Scientist: The target is the hydrogenase maturation factor from Rhodospirillales: MCMAVPSRITAIDNGVATVEAFGQSRTTSLMLLADEVVVGDFVILGPGGTFAAEKVEPEMAAETLAYLTEVLAAGQA

The starting nanobody, numbered sequentially along its chain, is: QVQLQESGGGLVQPGGSLRLSCAASGFTISDNDMYWVRQAPEKGLEWVSTIFSEGGRRYYKDSVKGRFTVSRDNAKNTLYLQMNSLKPEDAAQYYCAKLDIDVDDGYEHPHSHLYRGQGTQVTVSS

The two are predicted to dock like this:
Amino acid sequence: MCMAVPSRITAIDNGVATVEAFGQSRTTSLMLLADEVVVGDFVILGPGGTFAAEKVEPEMAAETLAYLTEVLAAGQA
Amino acid sequence: QVQLQESGGGLVQPGGSLRLSCAASGFTISDNDMYWVRQAPEKGLEWVSTIFSEGGRRYYKDSVKGRFTVSRDNAKNTLYLQMNSLKPEDAAQYYCAKLDIDVDDGYEHPHSHLYRGQGTQVTVSS
Repeated sequence: MCMAVPSRITAIDNGVATVEAFGQSRTTSLMLLADEVVVGDFVILGPGGTFAAEKVEPEMAAETLAYLTEVLAAGQA
Repeated sequence: QVQLQESGGGLVQPGGSLRLSCAASGFTISDNDMYWVRQAPEKGLEWVSTIFSEGGRRYYKDSVKGRFTVSRDNAKNTLYLQMNSLKPEDAAQYYCAKLDIDVDDGYEHPHSHLYRGQGTQVTVSS
């Protein structure tokens, strides 16, 4: 998996999650994810963003998001 | 109607190879993003590989990258998964799949639907 943006689950309904990254929300299917997830968990979306491919541990998600935030802020300076 | 039929599973030793096939009917696989997924006992479905309809770009779960190759034969409406260097952790029921997502535009709730066949068993034993 290349460096992908972790997305935080904000809602779950009928195998579909609403996820958020950098202030943008989208819907994605949980049907292809082996791990059980709840609201607040982080996932990596698969190609095209239509499904969650992998659950990410909170510390890994926080580290990745902090790094990406710094890269984006540096690019905006 | 959408129908998918997987075949080609079997028992192999670690390090072995298998080639899975998925015959599709009721839709054209080249018009759809297609997926290979797998399910180990008492676990949920796990994404393995994607081949996009446009351009045929291929993507793999990290644990199988370099060992598995997804492909399709559009004339035969058939999807393939070549699995090399198989490991015990690859043992699972394998499905080819088509995923549709119904966002809440015409219904009260969002809905995700996975079309798949009955699957084909891959067993890796020492």

All structures and binding effects here are computed, so experiments might show otherwise.

The first mutant combines Tyr35Ile in CDR1 with Pro110His in CDR3. Tyr35 rests against the target's Leu32 and Phe51, and Pro110 against its Asp13 and Val16. Is it worth synthesizing for tighter binding?

Colleague: Probably not; predicted binding looks unchanged, so the starting design remains the current lead. Ile35 only grazes target Leu32, while His110 keeps the Val16 contact. The binder's Leu99 now reaches target Phe51, perhaps compensating for the lost ring.

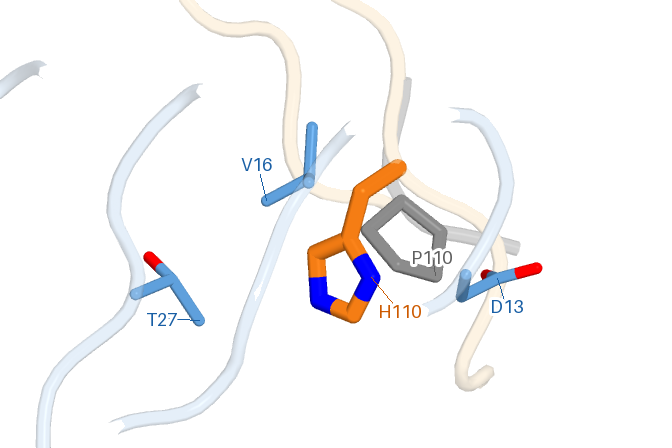
Pro110His, with the old side chain gray, the new one orange, and target Asp13, Val16 and Thr27 blue. Throughout, dashed lines are the polar contacts of just the one model drawn; the text goes by what most predictions agree on, which may be fewer bonds.

Scientist: In CDR2, Arg57 has no stable target contact, and Tyr59 lies against target Pro47. Tell me if Arg57Gln with Tyr59Phe compromises binding.

Colleague: It doesn't; it strengthens predicted binding, and this becomes the current lead. Gln57 also finds no steady partner, and Phe59 stays on Pro47. Aromatic faces generally suit proline rings, but these contacts neither explain the gain nor show which mutation supplies it.

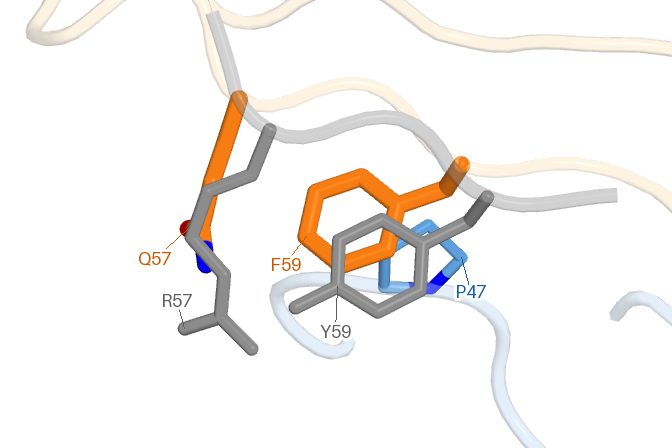
Tyr59Phe and Arg57Gln, shown with target Pro47.

Scientist: Leu114 in CDR3 sits against target Leu32. Tell me whether Leu114Ala affects binding.

Colleague: It seems to: modelled binding weakens, so leucine stays. Ala114 scarcely reaches target Met31 and Leu32. New contacts appear elsewhere, but the binder's Trp47 loses its packing and backbone hydrogen bond with Leu32, and its Leu45 loses a backbone bond to target Ala34. Bulk at 114 may help seat this target loop against the framework.

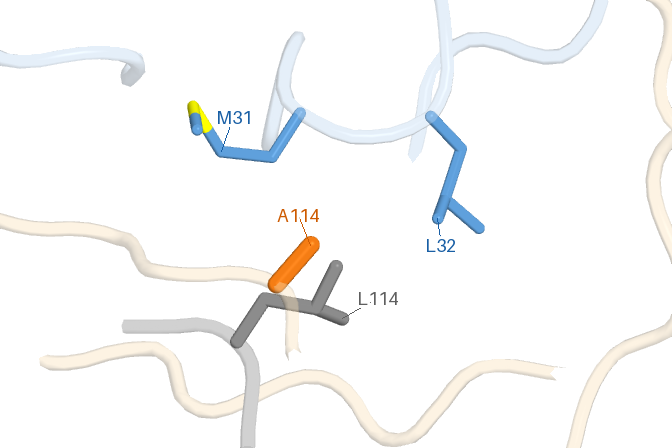
Leu114Ala beside target Met31 and Leu32.

Scientist: The binder's Phe59 leans on target Pro47, while His111 in CDR3 brushes target Asn14 and Val16. Does Phe59Val with His111Asn undermine what the current lead does well?

Colleague: Yes, predicted binding suffers badly, and the pair is dropped. No reliable bound arrangement emerges. Valine may be too short to replace the ring on Pro47, though this mutant cannot separate the two mutations.

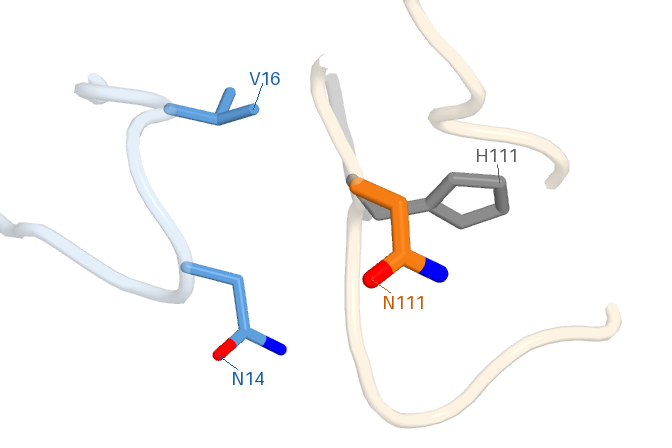
His111Asn beside target Asn14 and Val16.

Scientist: Phe52 and Phe59 in CDR2 both contact target Pro47. Does the nanobody bind better with Phe52Met and Phe59Tyr?

Colleague: No, it is predicted to bind about the same, and the current lead stands. Tyr59 keeps a ring on Pro47, while Met52 only skims it. The binder's Asp62 also comes near target Glu54, another negative charge. A flexible nonpolar side chain seems tolerable at 52, at least alongside Tyr59.

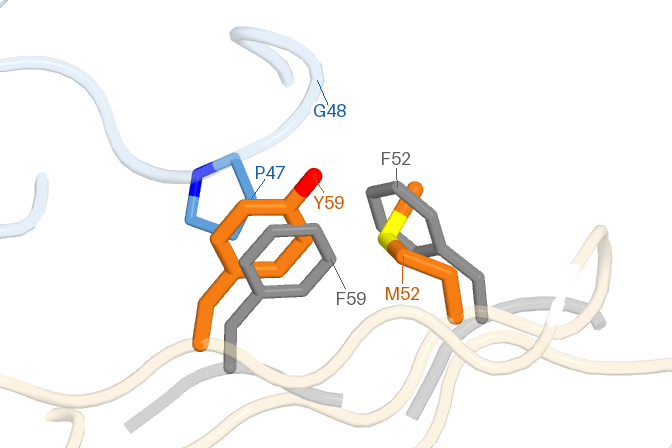
Phe59Tyr and Phe52Met with target Pro47 and Gly48.

Scientist: Val103 in CDR3 just reaches target Thr27. Is Val103His worth synthesizing if I want tighter binding?

Colleague: Probably not; computed binding is about level, so valine stays. The larger histidine does settle against Thr27, but fuller contact with that small polar residue apparently adds little.

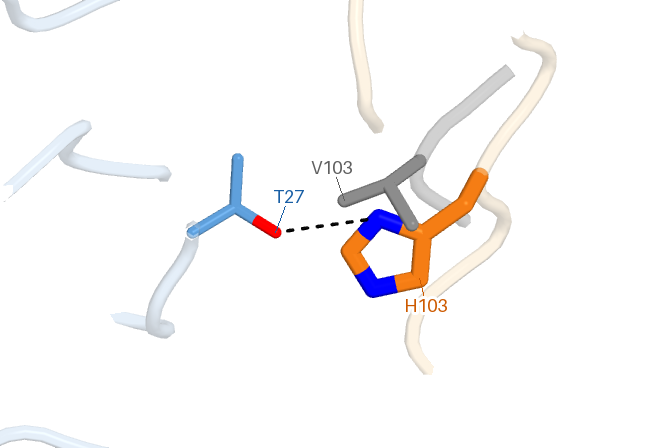
Val103His beside target Thr27.

Scientist: Phe59Ile replaces the CDR2 ring that lies on target Pro47. Tell me if that compromises binding.

Colleague: Yes, predicted binding is severely compromised, so Phe59 is kept. The mutant cannot be placed on the target with confidence. Since isoleucine is also hydrophobic and nothing else changes, the position probably needs a flat aromatic face, which a branched chain cannot offer the proline.

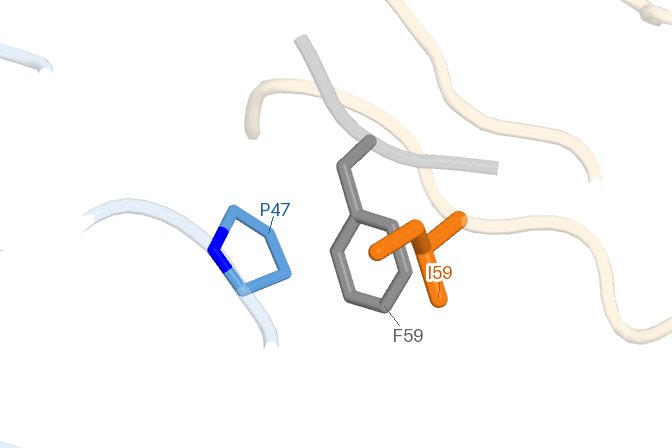
Phe59Ile beside target Pro47.

Scientist: In CDR3, His111 lightly touches target Asn14 and Val16, and Leu114 meets target Leu32. Tell me whether His111Thr with Leu114Phe affects binding.

Colleague: It seems to: predicted binding weakens sharply, and neither is kept. There is no trustworthy complex to inspect. A rigid phenylalanine might crowd the loop around Leu32, but the threonine could also contribute.

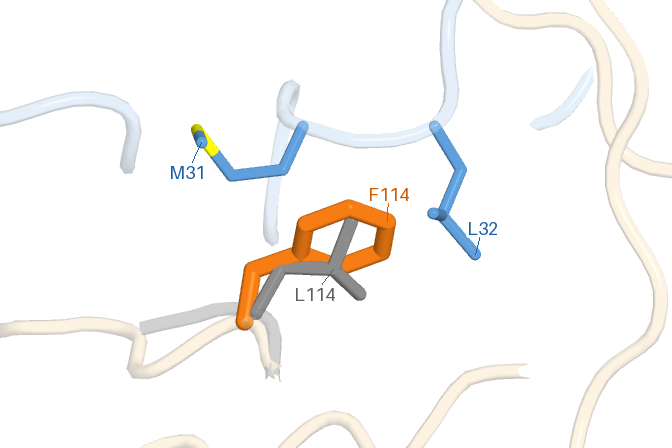
Leu114Phe beside target Met31 and Leu32.

Scientist: Phe52Glu and Leu114His change binder residues resting on target Pro47 and Leu32, respectively. Do they undermine the current lead?

Colleague: Yes, they are expected to undermine it heavily, and both are discarded. No convincing binding mode remains. Each puts a polar group where a nonpolar contact was, and burying such groups means giving up water, so either could be responsible.

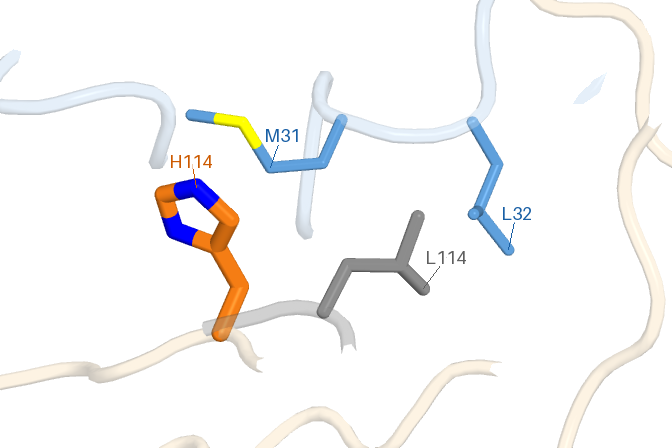
Leu114His beside target Met31 and Leu32.

Scientist: His109 in CDR3 makes only glancing contact with target Asp13 in the current lead. Is binding better with His109Pro?

Colleague: No, it is modelled as about the same, so histidine stays. Pro109 rests against Asp13, while framework Trp47 loses its backbone hydrogen bond to target Leu32. These changes may offset each other, or both may matter little.

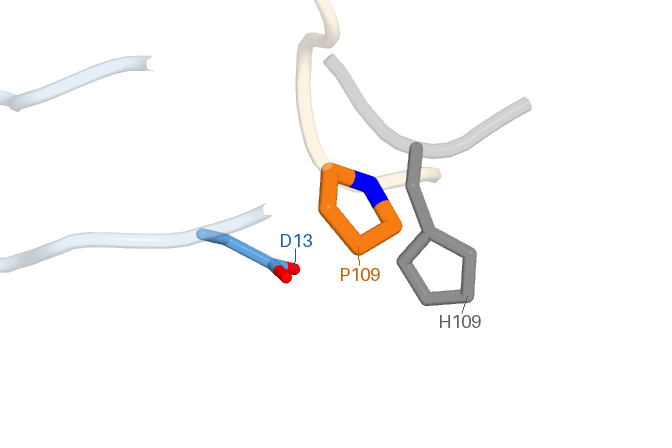
His109Pro beside target Asp13.

Scientist: Phe59Ser with Leu114Phe alters the binder side chains touching target Pro47 and Leu32. Is that mutant worth making for tighter binding?

Colleague: No, it is predicted to bind far worse, and the current lead holds. Its placement on the target is uncertain. Serine removes the ring that position 59 appears to need, which could be enough, so the cost of Phe114 itself remains unknown.

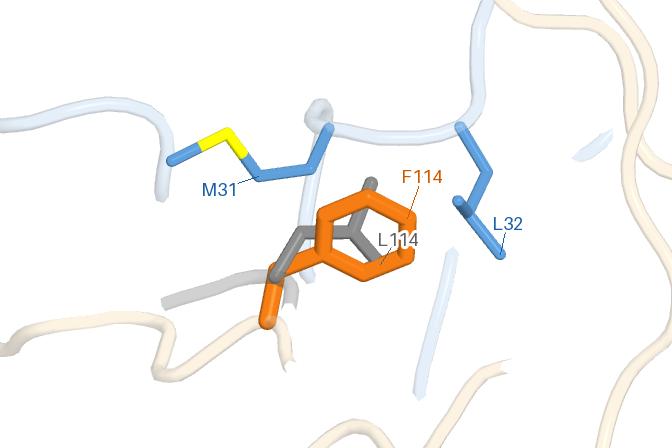
Leu114Phe, shown with target Met31 and Leu32.

Scientist: In CDR3, Ile101 lies along the target strand at Thr28 and Ser29, and Leu114 adjoins target Leu32. Tell me if Ile101Phe with Leu114Gln compromises binding.

Colleague: Yes, computed binding falls steeply, so neither carries forward. Without a dependable structure I can only infer why: the ring may be too bulky beside the strand, or glutamine too polar beside Leu32.

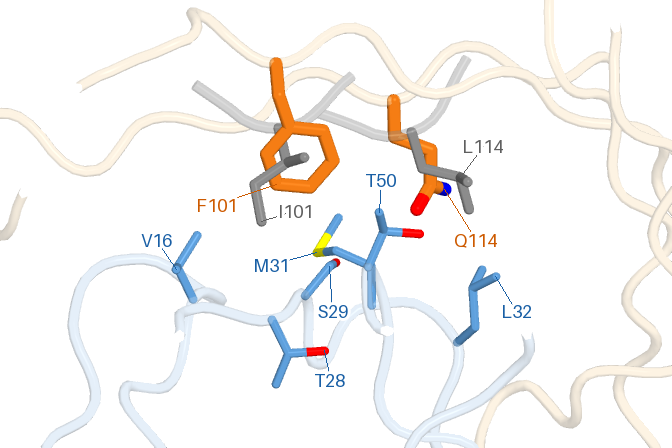
Ile101Phe and Leu114Gln laid onto the earlier design's pose, with target Val16, Thr28, Ser29, Met31, Leu32 and Thr50.

Scientist: Phe52Tyr and Phe59Tyr add a hydroxyl to each CDR2 ring touching target Pro47. Tell me whether that affects binding.

Colleague: It seems to: predicted binding weakens, and both phenylalanines stay. The tyrosines still contact Pro47, and Tyr52 even hydrogen bonds to the backbone of target Pro47 and Gly48, so the contacts don't explain the loss. Tyr59 is tolerated alongside Met52, which casts suspicion on Tyr52. Its new bonds may not repay the cost of stripping water from the hydroxyl.

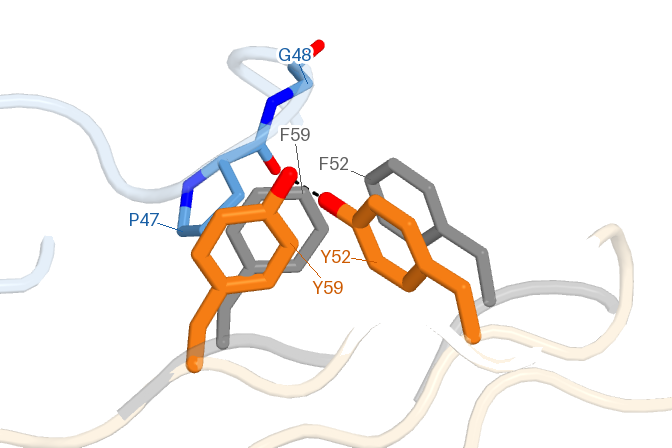
Phe52Tyr and Phe59Tyr with target Pro47 and Gly48.

Scientist: In CDR3, Pro110 sits on target Val16 and Leu114 on target Leu32. Does Pro110Leu with Leu114Asp undermine what the current lead does well?

Colleague: Yes, greatly, according to the predictions, and the pair is set aside. No credible complex emerges. Aspartate would bring a charge against a hydrophobic patch, and losing proline might also loosen CDR3.

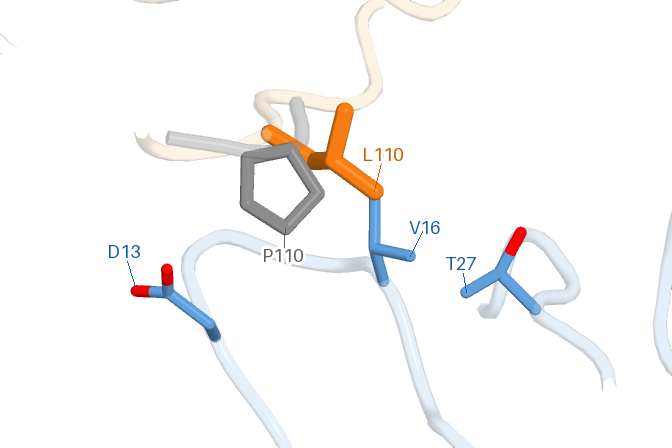
Pro110Leu with target Asp13, Val16 and Thr27.

Scientist: Also in CDR3, Leu99 contacts target Ser29 and Met31, and Ile101 contacts target Thr28 and Ser29. Does the nanobody bind better with Leu99Tyr and Ile101Leu?

Colleague: Yes, it is predicted to bind better, and this becomes the current lead. The binder shifts, leaving Tyr99 in light contact with target Met31, Leu32, Thr50 and Phe51, and Leu101 without a steady partner. Framework Leu45 gains packing against Leu32 but loses its backbone bond to target Ala34, while the binder's Tyr35 leaves Leu32. His111 replaces Pro110 as the binder's contact with target Val16. Tyrosine may help by spanning two target loops, though neither mutation is tested alone.

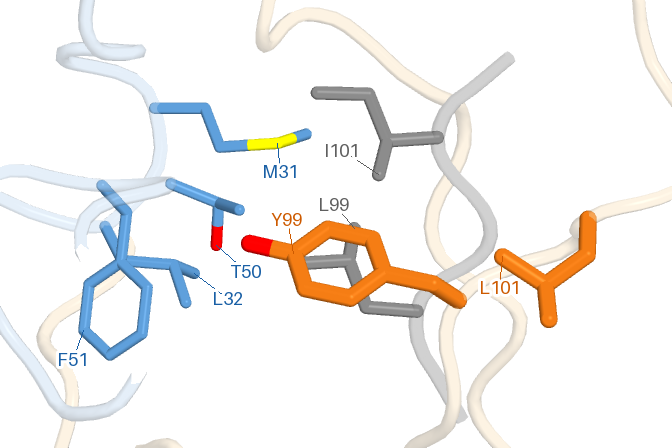
Leu99Tyr and Ile101Leu, with the old binder laid onto the new pose beside target Met31, Leu32, Thr50 and Phe51.

Scientist: After that shift, the binder's Leu114 only grazes target Met31 and Leu32. Is Leu114Ile worth synthesizing for tighter binding?

Colleague: Yes, likely worth it: predicted binding improves, making this the current lead. Ile114 nestles against Met31, the binder's Tyr99 closes in on Met31 and Leu32, and framework Lys61 hydrogen bonds to the backbone of target Ala53, although His111 loses its packing against target Val16. Isoleucine keeps leucine's size and nonpolar character but branches nearer the backbone, which probably fits the shifted interface better.

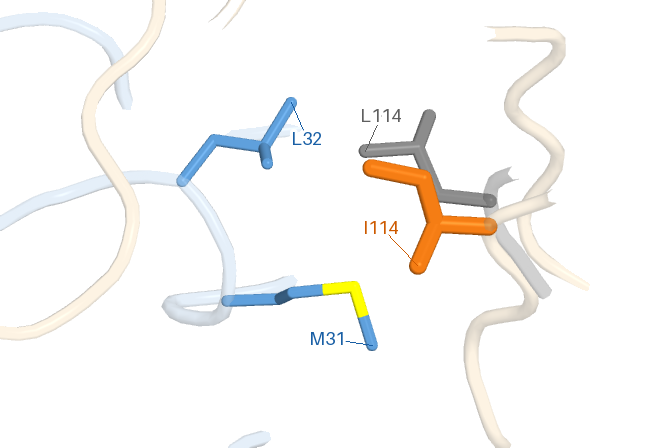
Leu114Ile beside target Met31 and Leu32.

Scientist: The binder's Leu101 now lies against target Thr27, Thr28 and Thr50, and its Phe52 remains on target Pro47. Tell me if Phe52Ser with Leu101Lys compromises binding.

Colleague: Yes, modelled binding is badly compromised, and both are rejected. The binder shifts, and neither new residue holds a steady contact. Its Tyr99 loses packing with target Thr50 and Phe51, along with a hydrogen bond to that threonine's backbone. Removing two nonpolar supports at once plausibly unseats the interface, though their shares are unclear.

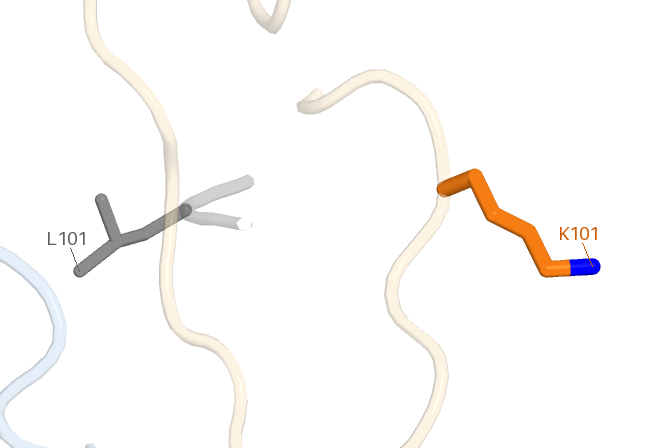
Leu101Lys, with the old binder laid onto the new pose and no target residue close enough to draw.

Scientist: Which design is best overall?

Colleague: The one carrying Arg57Gln, Tyr59Phe, Leu99Tyr, Ile101Leu and Leu114Ile. It is predicted to bind far better than the starting nanobody, with a confidently modelled interface. Its sequence is: QVQLQESGGGLVQPGGSLRLSCAASGFTISDNDMYWVRQAPEKGLEWVSTIFSEGGQRFYKDSVKGRFTVSRDNAKNTLYLQMNSLKPEDAAQYYCAKYDLDVDDGYEHPHSHIYRGQGTQVTVSS

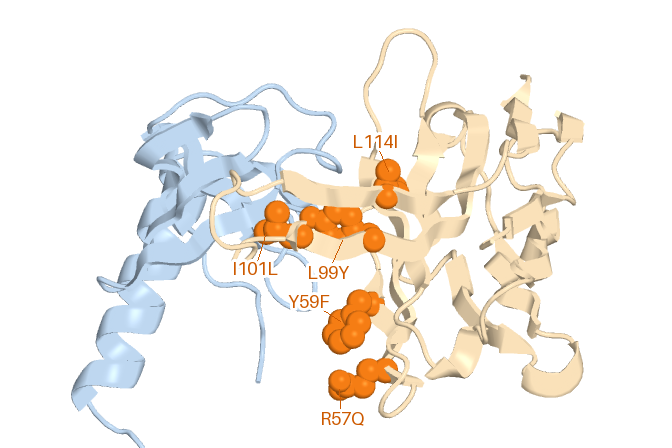
The whole final complex, with the target pale blue, the binder pale orange, and side chains that differ from the start as orange spheres.

Scientist: What does this target want from a binder?

Colleague: The predictions favor well-fitted nonpolar contact with two target loops, one bearing Met31 and Leu32, the other Pro47 and Phe51. Framework Trp47 bridges them and forms a backbone hydrogen bond with Leu32, supported by the binder's Val37 and Leu45, though no mutant tests these three.

In CDR2, they favor an aromatic ring at 59 and a sizable nonpolar side chain at 52, both facing target Pro47. In CDR3, they favor Tyr99 paired with Leu101, the tyrosine reaching both loops and the leucine lying against the target's threonines. Position 114 does best with a medium aliphatic side chain, specifically isoleucine against target Met31 in the final arrangement.

The predictions argue against losing the ring at 59 or shrinking 114 to alanine. Mutants with polar, charged or aromatic residues at 114, or polar groups at 52, also fare poorly, although each carries a second mutation. Extra contact alone is a weak guide: closer packing at binder positions 103 and 109 brings no expected gain, and the mutant with new hydrogen bonds from Tyr52 is predicted to bind worse.